# Reshaping a minibinder for a Corynebacterium PRD protein

The starting design is a 69-residue minibinder that lays two helices against a PRD domain-containing protein from Corynebacterium. All structures and outcomes here are computed rather than measured, so real binding may differ.

Target sequence, possibly a single domain: MMDALLTELNRSDLAVVDAPALTHQLQTLPQKRRPAAPVRDVSSWFPTEYRVAQRLIAHHLRNADPNLVALHLVAASVVGGTVADAHLMAAELDHITRLLPVQMGMKFLTHVRLFLTRVLGGQQLDTGLSTVRASLVTNHPEAMQVGRNIAHLVADDLGVDITEDEETFLALHAARLLDH

Starting binder: SRAGREALKEALIKALKKELNEAILKELKKAEKRLEKGEDSSKVWNDFFEAVDDLFDDFDRRTAEIYRL

Predicted complex (target, then binder):
Amino acid sequence: MMDALLTELNRSDLAVVDAPALTHQLQTLPQKRRPAAPVRDVSSWFPTEYRVAQRLIAHHLRNADPNLVALHLVAASVVGGTVADAHLMAAELDHITRLLPVQMGMKFLTHVRLFLTRVLGGQQLDTGLSTVRASLVTNHPEAMQVGRNIAHLVADDLGVDITEDEETFLALHAARLLDH
Amino acid sequence: SRAGREALKEALIKALKKELNEAILKELKKAEKRLEKGEDSSKVWNDFFEAVDDLFDDFDRRTAEIYRL
Repeated sequence: MMDALLTELNRSDLAVVDAPALTHQLQTLPQKRRPAAPVRDVSSWFPTEYRVAQRLIAHHLRNADPNLVALHLVAASVVGGTVADAHLMAAELDHITRLLPVQMGMKFLTHVRLFLTRVLGGQQLDTGLSTVRASLVTNHPEAMQVGRNIAHLVADDLGVDITEDEETFLALHAARLLDH
Repeated sequence: SRAGREALKEALIKALKKELNEAILKELKKAEKRLEKGEDSSKVWNDFFEAVDDLFDDFDRRTAEIYRL
């Protein structure tokens, strides 16, 4: 089971924090209940994880719900993550999409997901890039504002502080999105 | 041990985060030098943002490799 999981994760370039724990969780799925909180569409927000879930079910986890398998795959990218974190991530992606002045491209969406993964796992960037931040404020103020707006939304929704480094990295990716 | 492996992964990820921050700062200094030399501002900043996007792609790839250890 774990070798098949690692093969599919590598095939799809997915990172998980603890593959043995994920393997155990997937093998015990019939004992888990569906999450109470709604997710818009698991395959819409997490298409890669959904595709991996379908492949795992086809050969190894017959009769498993592909939505639930995909949510466990998403949760496994978060340090200490649970399916509740995957639901929070989907809700935040929906909110961020509604906030943005332009349509999110796949590259920007990927970086936002990685940001949320770090936030939910307590792994925020925190090494100090005040010089880069100051340059963005001067040279790309719209991108800096996008980064701040995303960070403030997530902070309000999740009740956590977002570091200035995370704001700065969001702004760097927003600059590429806005300059396209 | 599992606890030892997880501590190593965390240390490696922390080192990658520091490396990423340093690389971005280096790219900023390069952009500033180009501006001081009178290069076109729009081109200099576009090259900077492109370089940073590449650094982040590399960071994400290397992070994924570490988590698979």

On the binder's first helix, L20, I24, L25 and L28 cover a patch that includes target V132 and F169. On the second, F49 lies among target L136, L172 and R176, while D53 and D57 pair with target K107. Near the binder's end, Y67 rests on a target loop at A15 to V17.

## 1. F49E + D57S + R68V

Would this variant bind more weakly than the starting design, or more strongly? More weakly, the prediction suggests.

It has no reliable placement on the target. F49E puts a charge where a ring fills a largely hydrophobic pocket, and D57S removes a salt bridge to target K107. Either could hurt, but neither is tested alone.

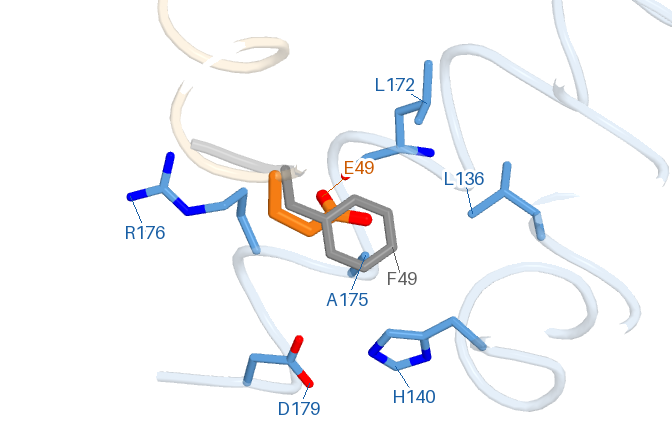
F49E overlaid on the earlier pose near target L136, L172 and R176, with the old side chain gray, the new orange and the target blue. Here and below, any dashes link polar atoms that lie close in one sampled model; the text counts only contacts that most of the models share.

## 2. E50L + Y67F + R68Q

Is predicted binding up, down or flat after these changes? Flat.

L50 leans on target R176, which E50 only grazes. F67 keeps target V17 but trades target A15 and V16 for V79, and position 68 stays peripheral. The starting design remains the current lead.

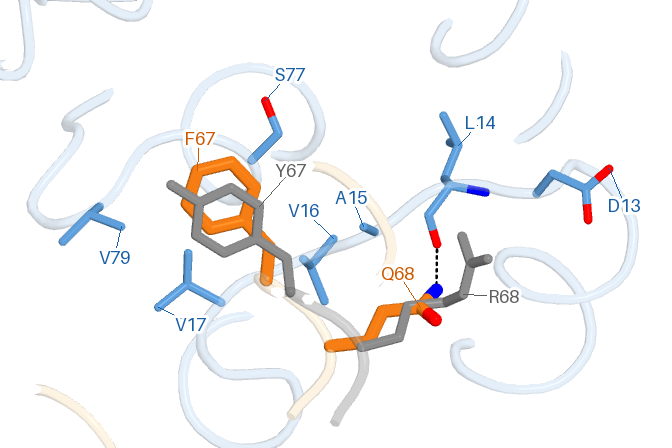
Y67F + R68Q beside target A15, V16, V17 and V79.

## 3. D53E

Would D53E make the binder better? Probably, yes.

The longer acid still lies against target K107 and R176, but its salt bridge moves from the lysine to the arginine. Extra reach may suit this basic patch, even though binder I24 loses target F169 and binder D60 loses its hydrogen bond to target H111. D53E is carried forward.

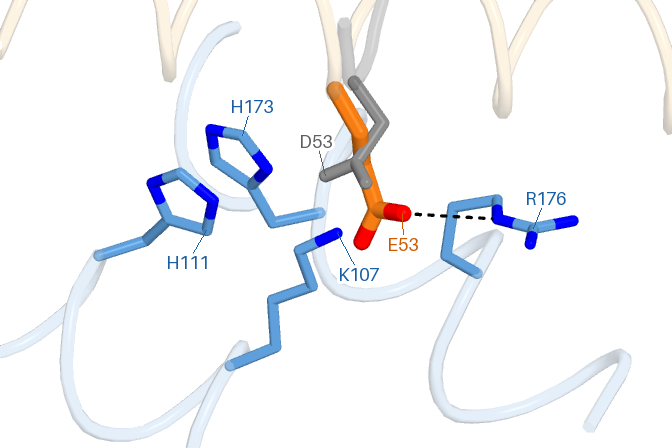
D53E with target K107, H111, H173 and R176.

## 4. D57L + A64W

What is the verdict on this pair? Detrimental, by prediction.

No dependable binding arrangement emerges. D57L gives up the salt bridge to target K107, while A64W puts a bulky ring where alanine touches target A15. Lost charge, crowding or both could be responsible.

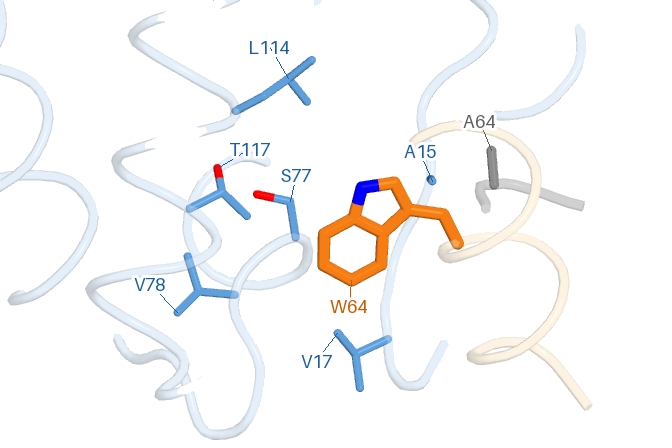
A64W near target A15, V17, V78 and L114.

## 5. F56E

Would the F56E variant bind more weakly than the current lead, or more strongly? Weaker binding is expected.

F56 rests against target F169 and H173, and with glutamate there the binder cannot be placed with confidence. In this background, the acid apparently fails to make up for the ring's packing.

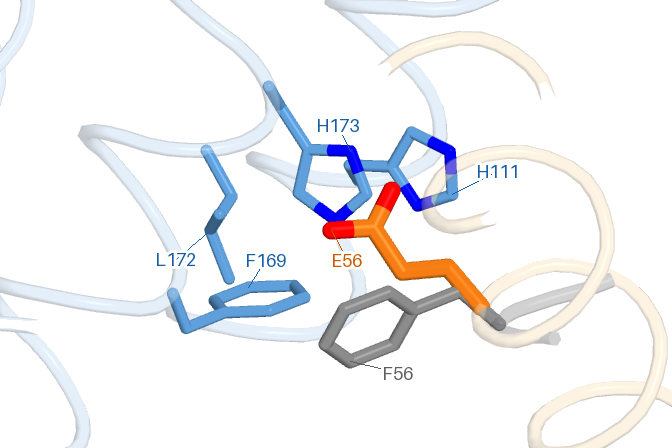
F56E overlaid on the earlier pose beside target F169 and H173.

## 6. L28F + V52A + F56E

Does modelled binding go up, go down or stay flat with these three? Up, by a lot.

E56 now forms a salt bridge with target R118 and a hydrogen bond with target H173 while still touching target F169. F28 keeps leucine's partners, target T131, V132 and S135, and A52 largely withdraws from target L172. Binder L20 and I24 gain contact with target F169.

Since F56E alone fares worse, its effect seems to depend on one or both companions. Perhaps the smaller A52 lets the helix settle differently. All three changes are kept.

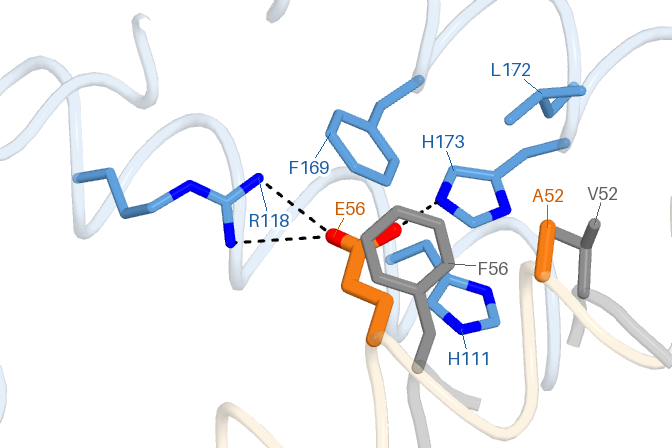
F56E + V52A with target R118, F169, L172 and H173.

## 7. K17Y + F28L + F59Y

Would these changes improve the binder? Probably not; it looks far worse.

The binder shifts to a different pose. Position 17 leaves target L125 for target V79 and L114, position 28 moves to target L129 and F169, and Y59 loses the hold F59 has on target L125. No single change can be blamed for the shift.

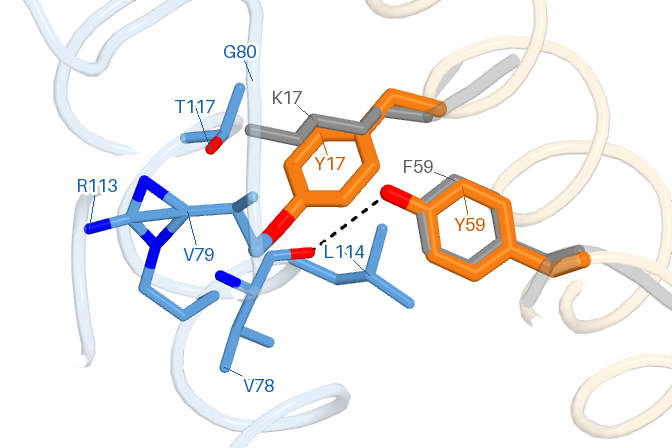
K17Y + F59Y near target V79 and L114, with the old binder laid onto the new pose.

## 8. Y67N

What is the verdict on Y67N? Strongly detrimental, as computed.

Tyrosine sits against target V17, whereas asparagine only brushes target V16 and V17. Here the smaller side chain seems to find nothing to replace the lost packing.

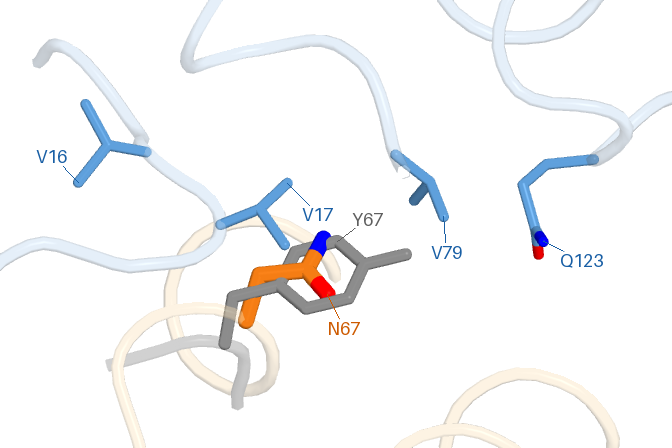
Y67N near target V16, V17, V79 and Q123.

## 9. I24Q

Would I24Q weaken or strengthen binding? It is predicted to weaken it greatly.

I24 nestles against target L129 and F169, and the variant finds no convincing fit. A polar amide is probably costly to bury between side chains that offer it no hydrogen bonds.

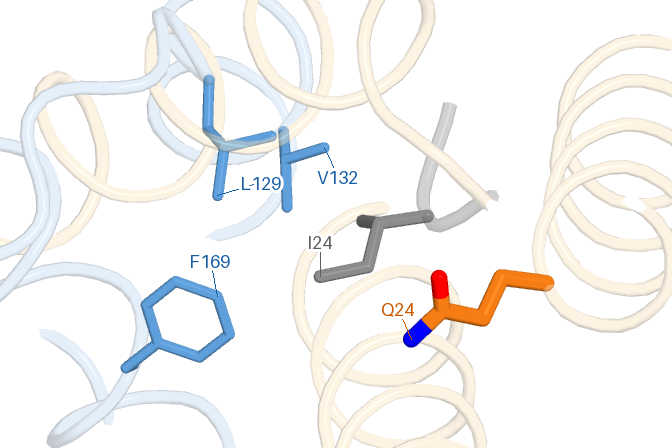
I24Q overlaid on the earlier pose among target L129, V132 and F169.

## 10. D60L

Up, down or flat: where does predicted binding go after D60L? Sharply down.

Both side chains touch target L114, but leucine cannot form aspartate's salt bridge with target R118. That loss need not be the cause, since a bulkier, greasy group may itself sit badly beside arginine.

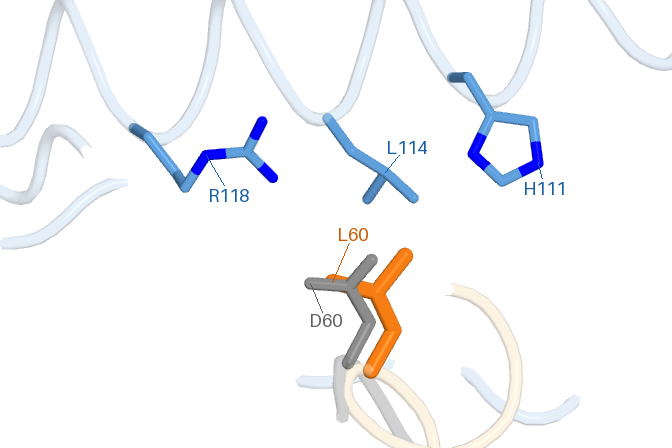
D60L beside target H111, L114 and R118.

## 11. K17Q + N21L

Would this pair make a better binder? Probably not; it looks much worse.

Q17 keeps contact with target L125 and adds a hydrogen bond to the backbone of target Q123. L21 exchanges a hydrogen bond to the backbone of target T127 for wider packing, reaching target L125, L129 and F169. These contacts do not readily explain the drop.

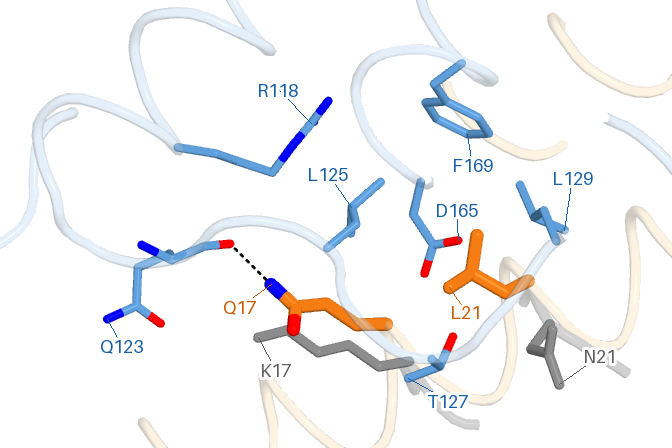
K17Q + N21L with target Q123, L125, T127, L129 and F169.

## 12. N21G + I24V

And the verdict on these two? Beneficial, according to the prediction.

G21 gives up the hydrogen bond to target T127, V24 retains target L129 and F169, and binder L20 gains target L125. Smaller residues may let the first helix fit this loop more comfortably, though their separate effects are unknown. Both join the current lead.

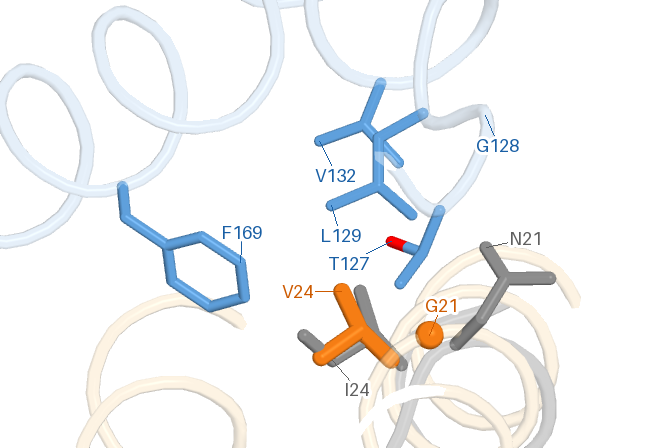
N21G + I24V against target T127, L129 and F169.

## 13. Y67N

On the current lead, would Y67N give weaker or stronger binding? Stronger, as modelled.

In place of tyrosine's contacts with target V16 and V17, N67 now touches target V79 and hydrogen-bonds to target Q123. Binder R68 picks up target V16. The background differs from variant 8 only by N21G + I24V, which may reseat the binder enough to bring these partners within reach. Y67N is kept.

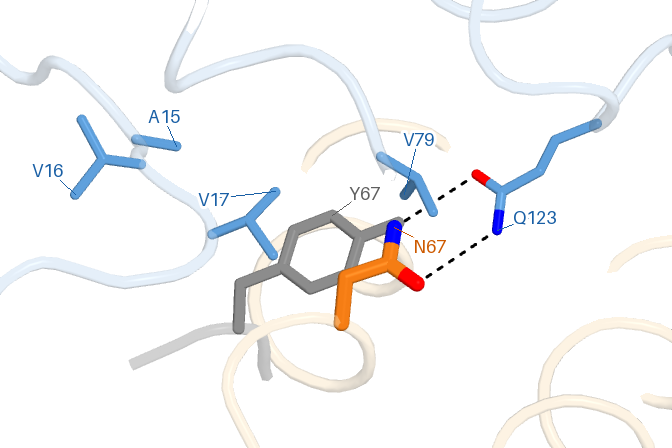
Y67N among target V16, V17, V79 and Q123.

## 14. D60S

Is expected binding up, down or flat after D60S? Flat.

Serine stays against target L114 without the salt bridge to target R118. That bridge therefore looks dispensable here, suggesting that leucine's trouble in variant 10 is its bulk or hydrophobicity. The current lead keeps D60.

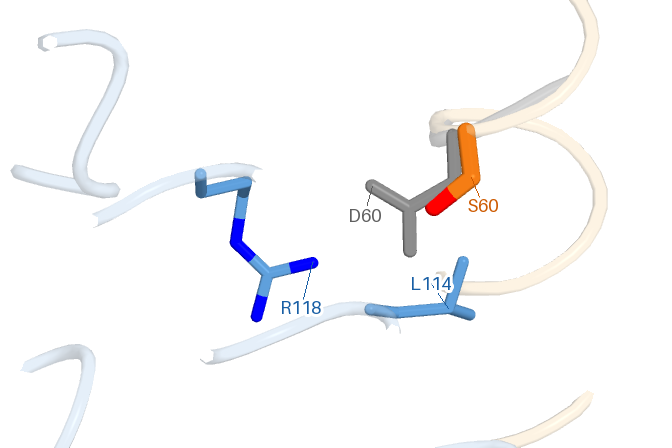
D60S beside target L114 and R118.

## 15. A52V + E53D + T63A

Would this trio make the binder better? Probably not; it looks far worse.

V52 presses more closely on target F169 and L172, and A63 loses a faint contact with target Q123. D53 bridges only to target R176, where E53 also reaches target K107. Binder L25, F48 and F49 each lose hydrophobic contact, hinting at poorer seating, but this variant cannot separate the causes.

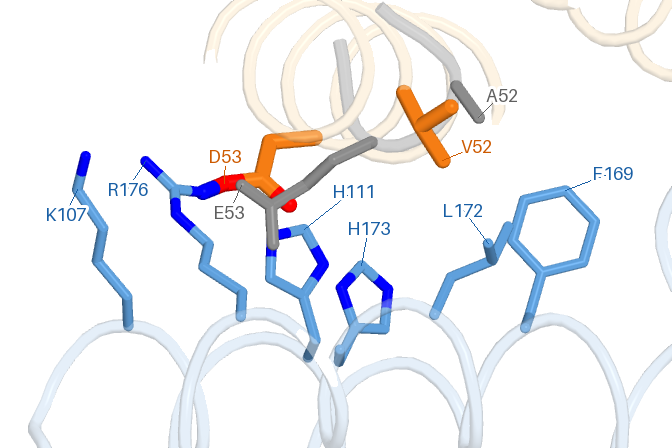
A52V + E53D with target K107, F169, L172 and R176.

## 16. E53D

What is the verdict on E53D alone? Predicted to be highly detrimental.

Aspartate keeps target H111, H173 and R176 but again misses the salt bridge to target K107. Binder L25 and N67 also lose packing. Glutamate's extra length appears important, and this change could by itself account for the previous result.

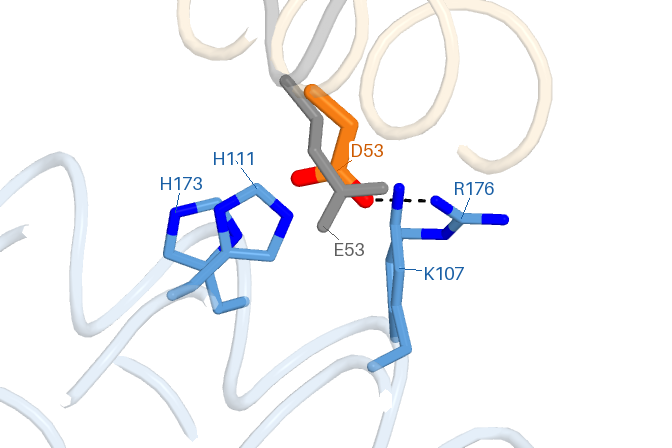
E53D among target K107, H111, H173 and R176.

## 17. E53S + E56L + D60N

Would this variant bind more weakly than the current lead, or more strongly? More weakly, by prediction.

The acids' salt bridges to target K107, R118 and R176 disappear, as do their hydrogen bonds to target H173. S53 and N60 hydrogen-bond to target R176 and R118 respectively, and L56 still touches target F169. Neutral contacts seem only a partial substitute along this basic surface.

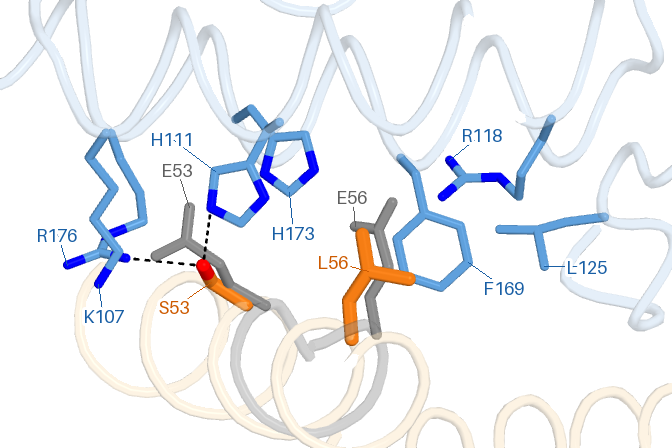
E53S + E56L near target K107, R118, F169, H173 and R176.

## The resulting design

The best design is variant 13, which carries N21G + I24V + L28F + V52A + D53E + F56E + Y67N. It is predicted to be far better than the start, with a confidently modelled interface.

Final binder: SRAGREALKEALIKALKKELGEAVLKEFKKAEKRLEKGEDSSKVWNDFFEAAEDLEDDFDRRTAEINRL

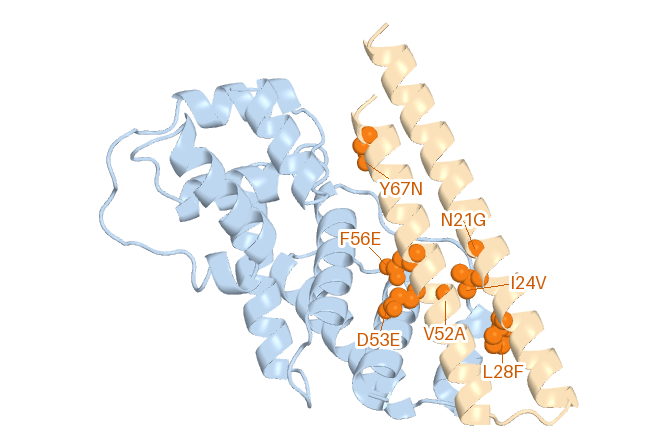
The final complex, with the target pale blue, the binder pale orange and side chains that differ from the start as orange spheres.

## What this target wants

The predictions favor hydrophobic side chains over the target's L125, L129, V132 and F169, supplied by binder L20, V24, L25, F28 and F59. Aromatic F48 and F49 cover the area around target L172. Beside this, the basic patch of target K107, R118 and R176 favors acids: glutamate rather than aspartate at binder position 53, and glutamate at 56 when accompanied by F28 and A52.

Binder position 60 suits a small polar residue. Glycine at 21 does well alongside V24, and asparagine at 67 helps only with that pair in place.

The predictions argue against glutamine at 24, leucine at 60 and neutralizing the acids together. They also caution against dismissing a change for good, since its effect can reverse once other positions change.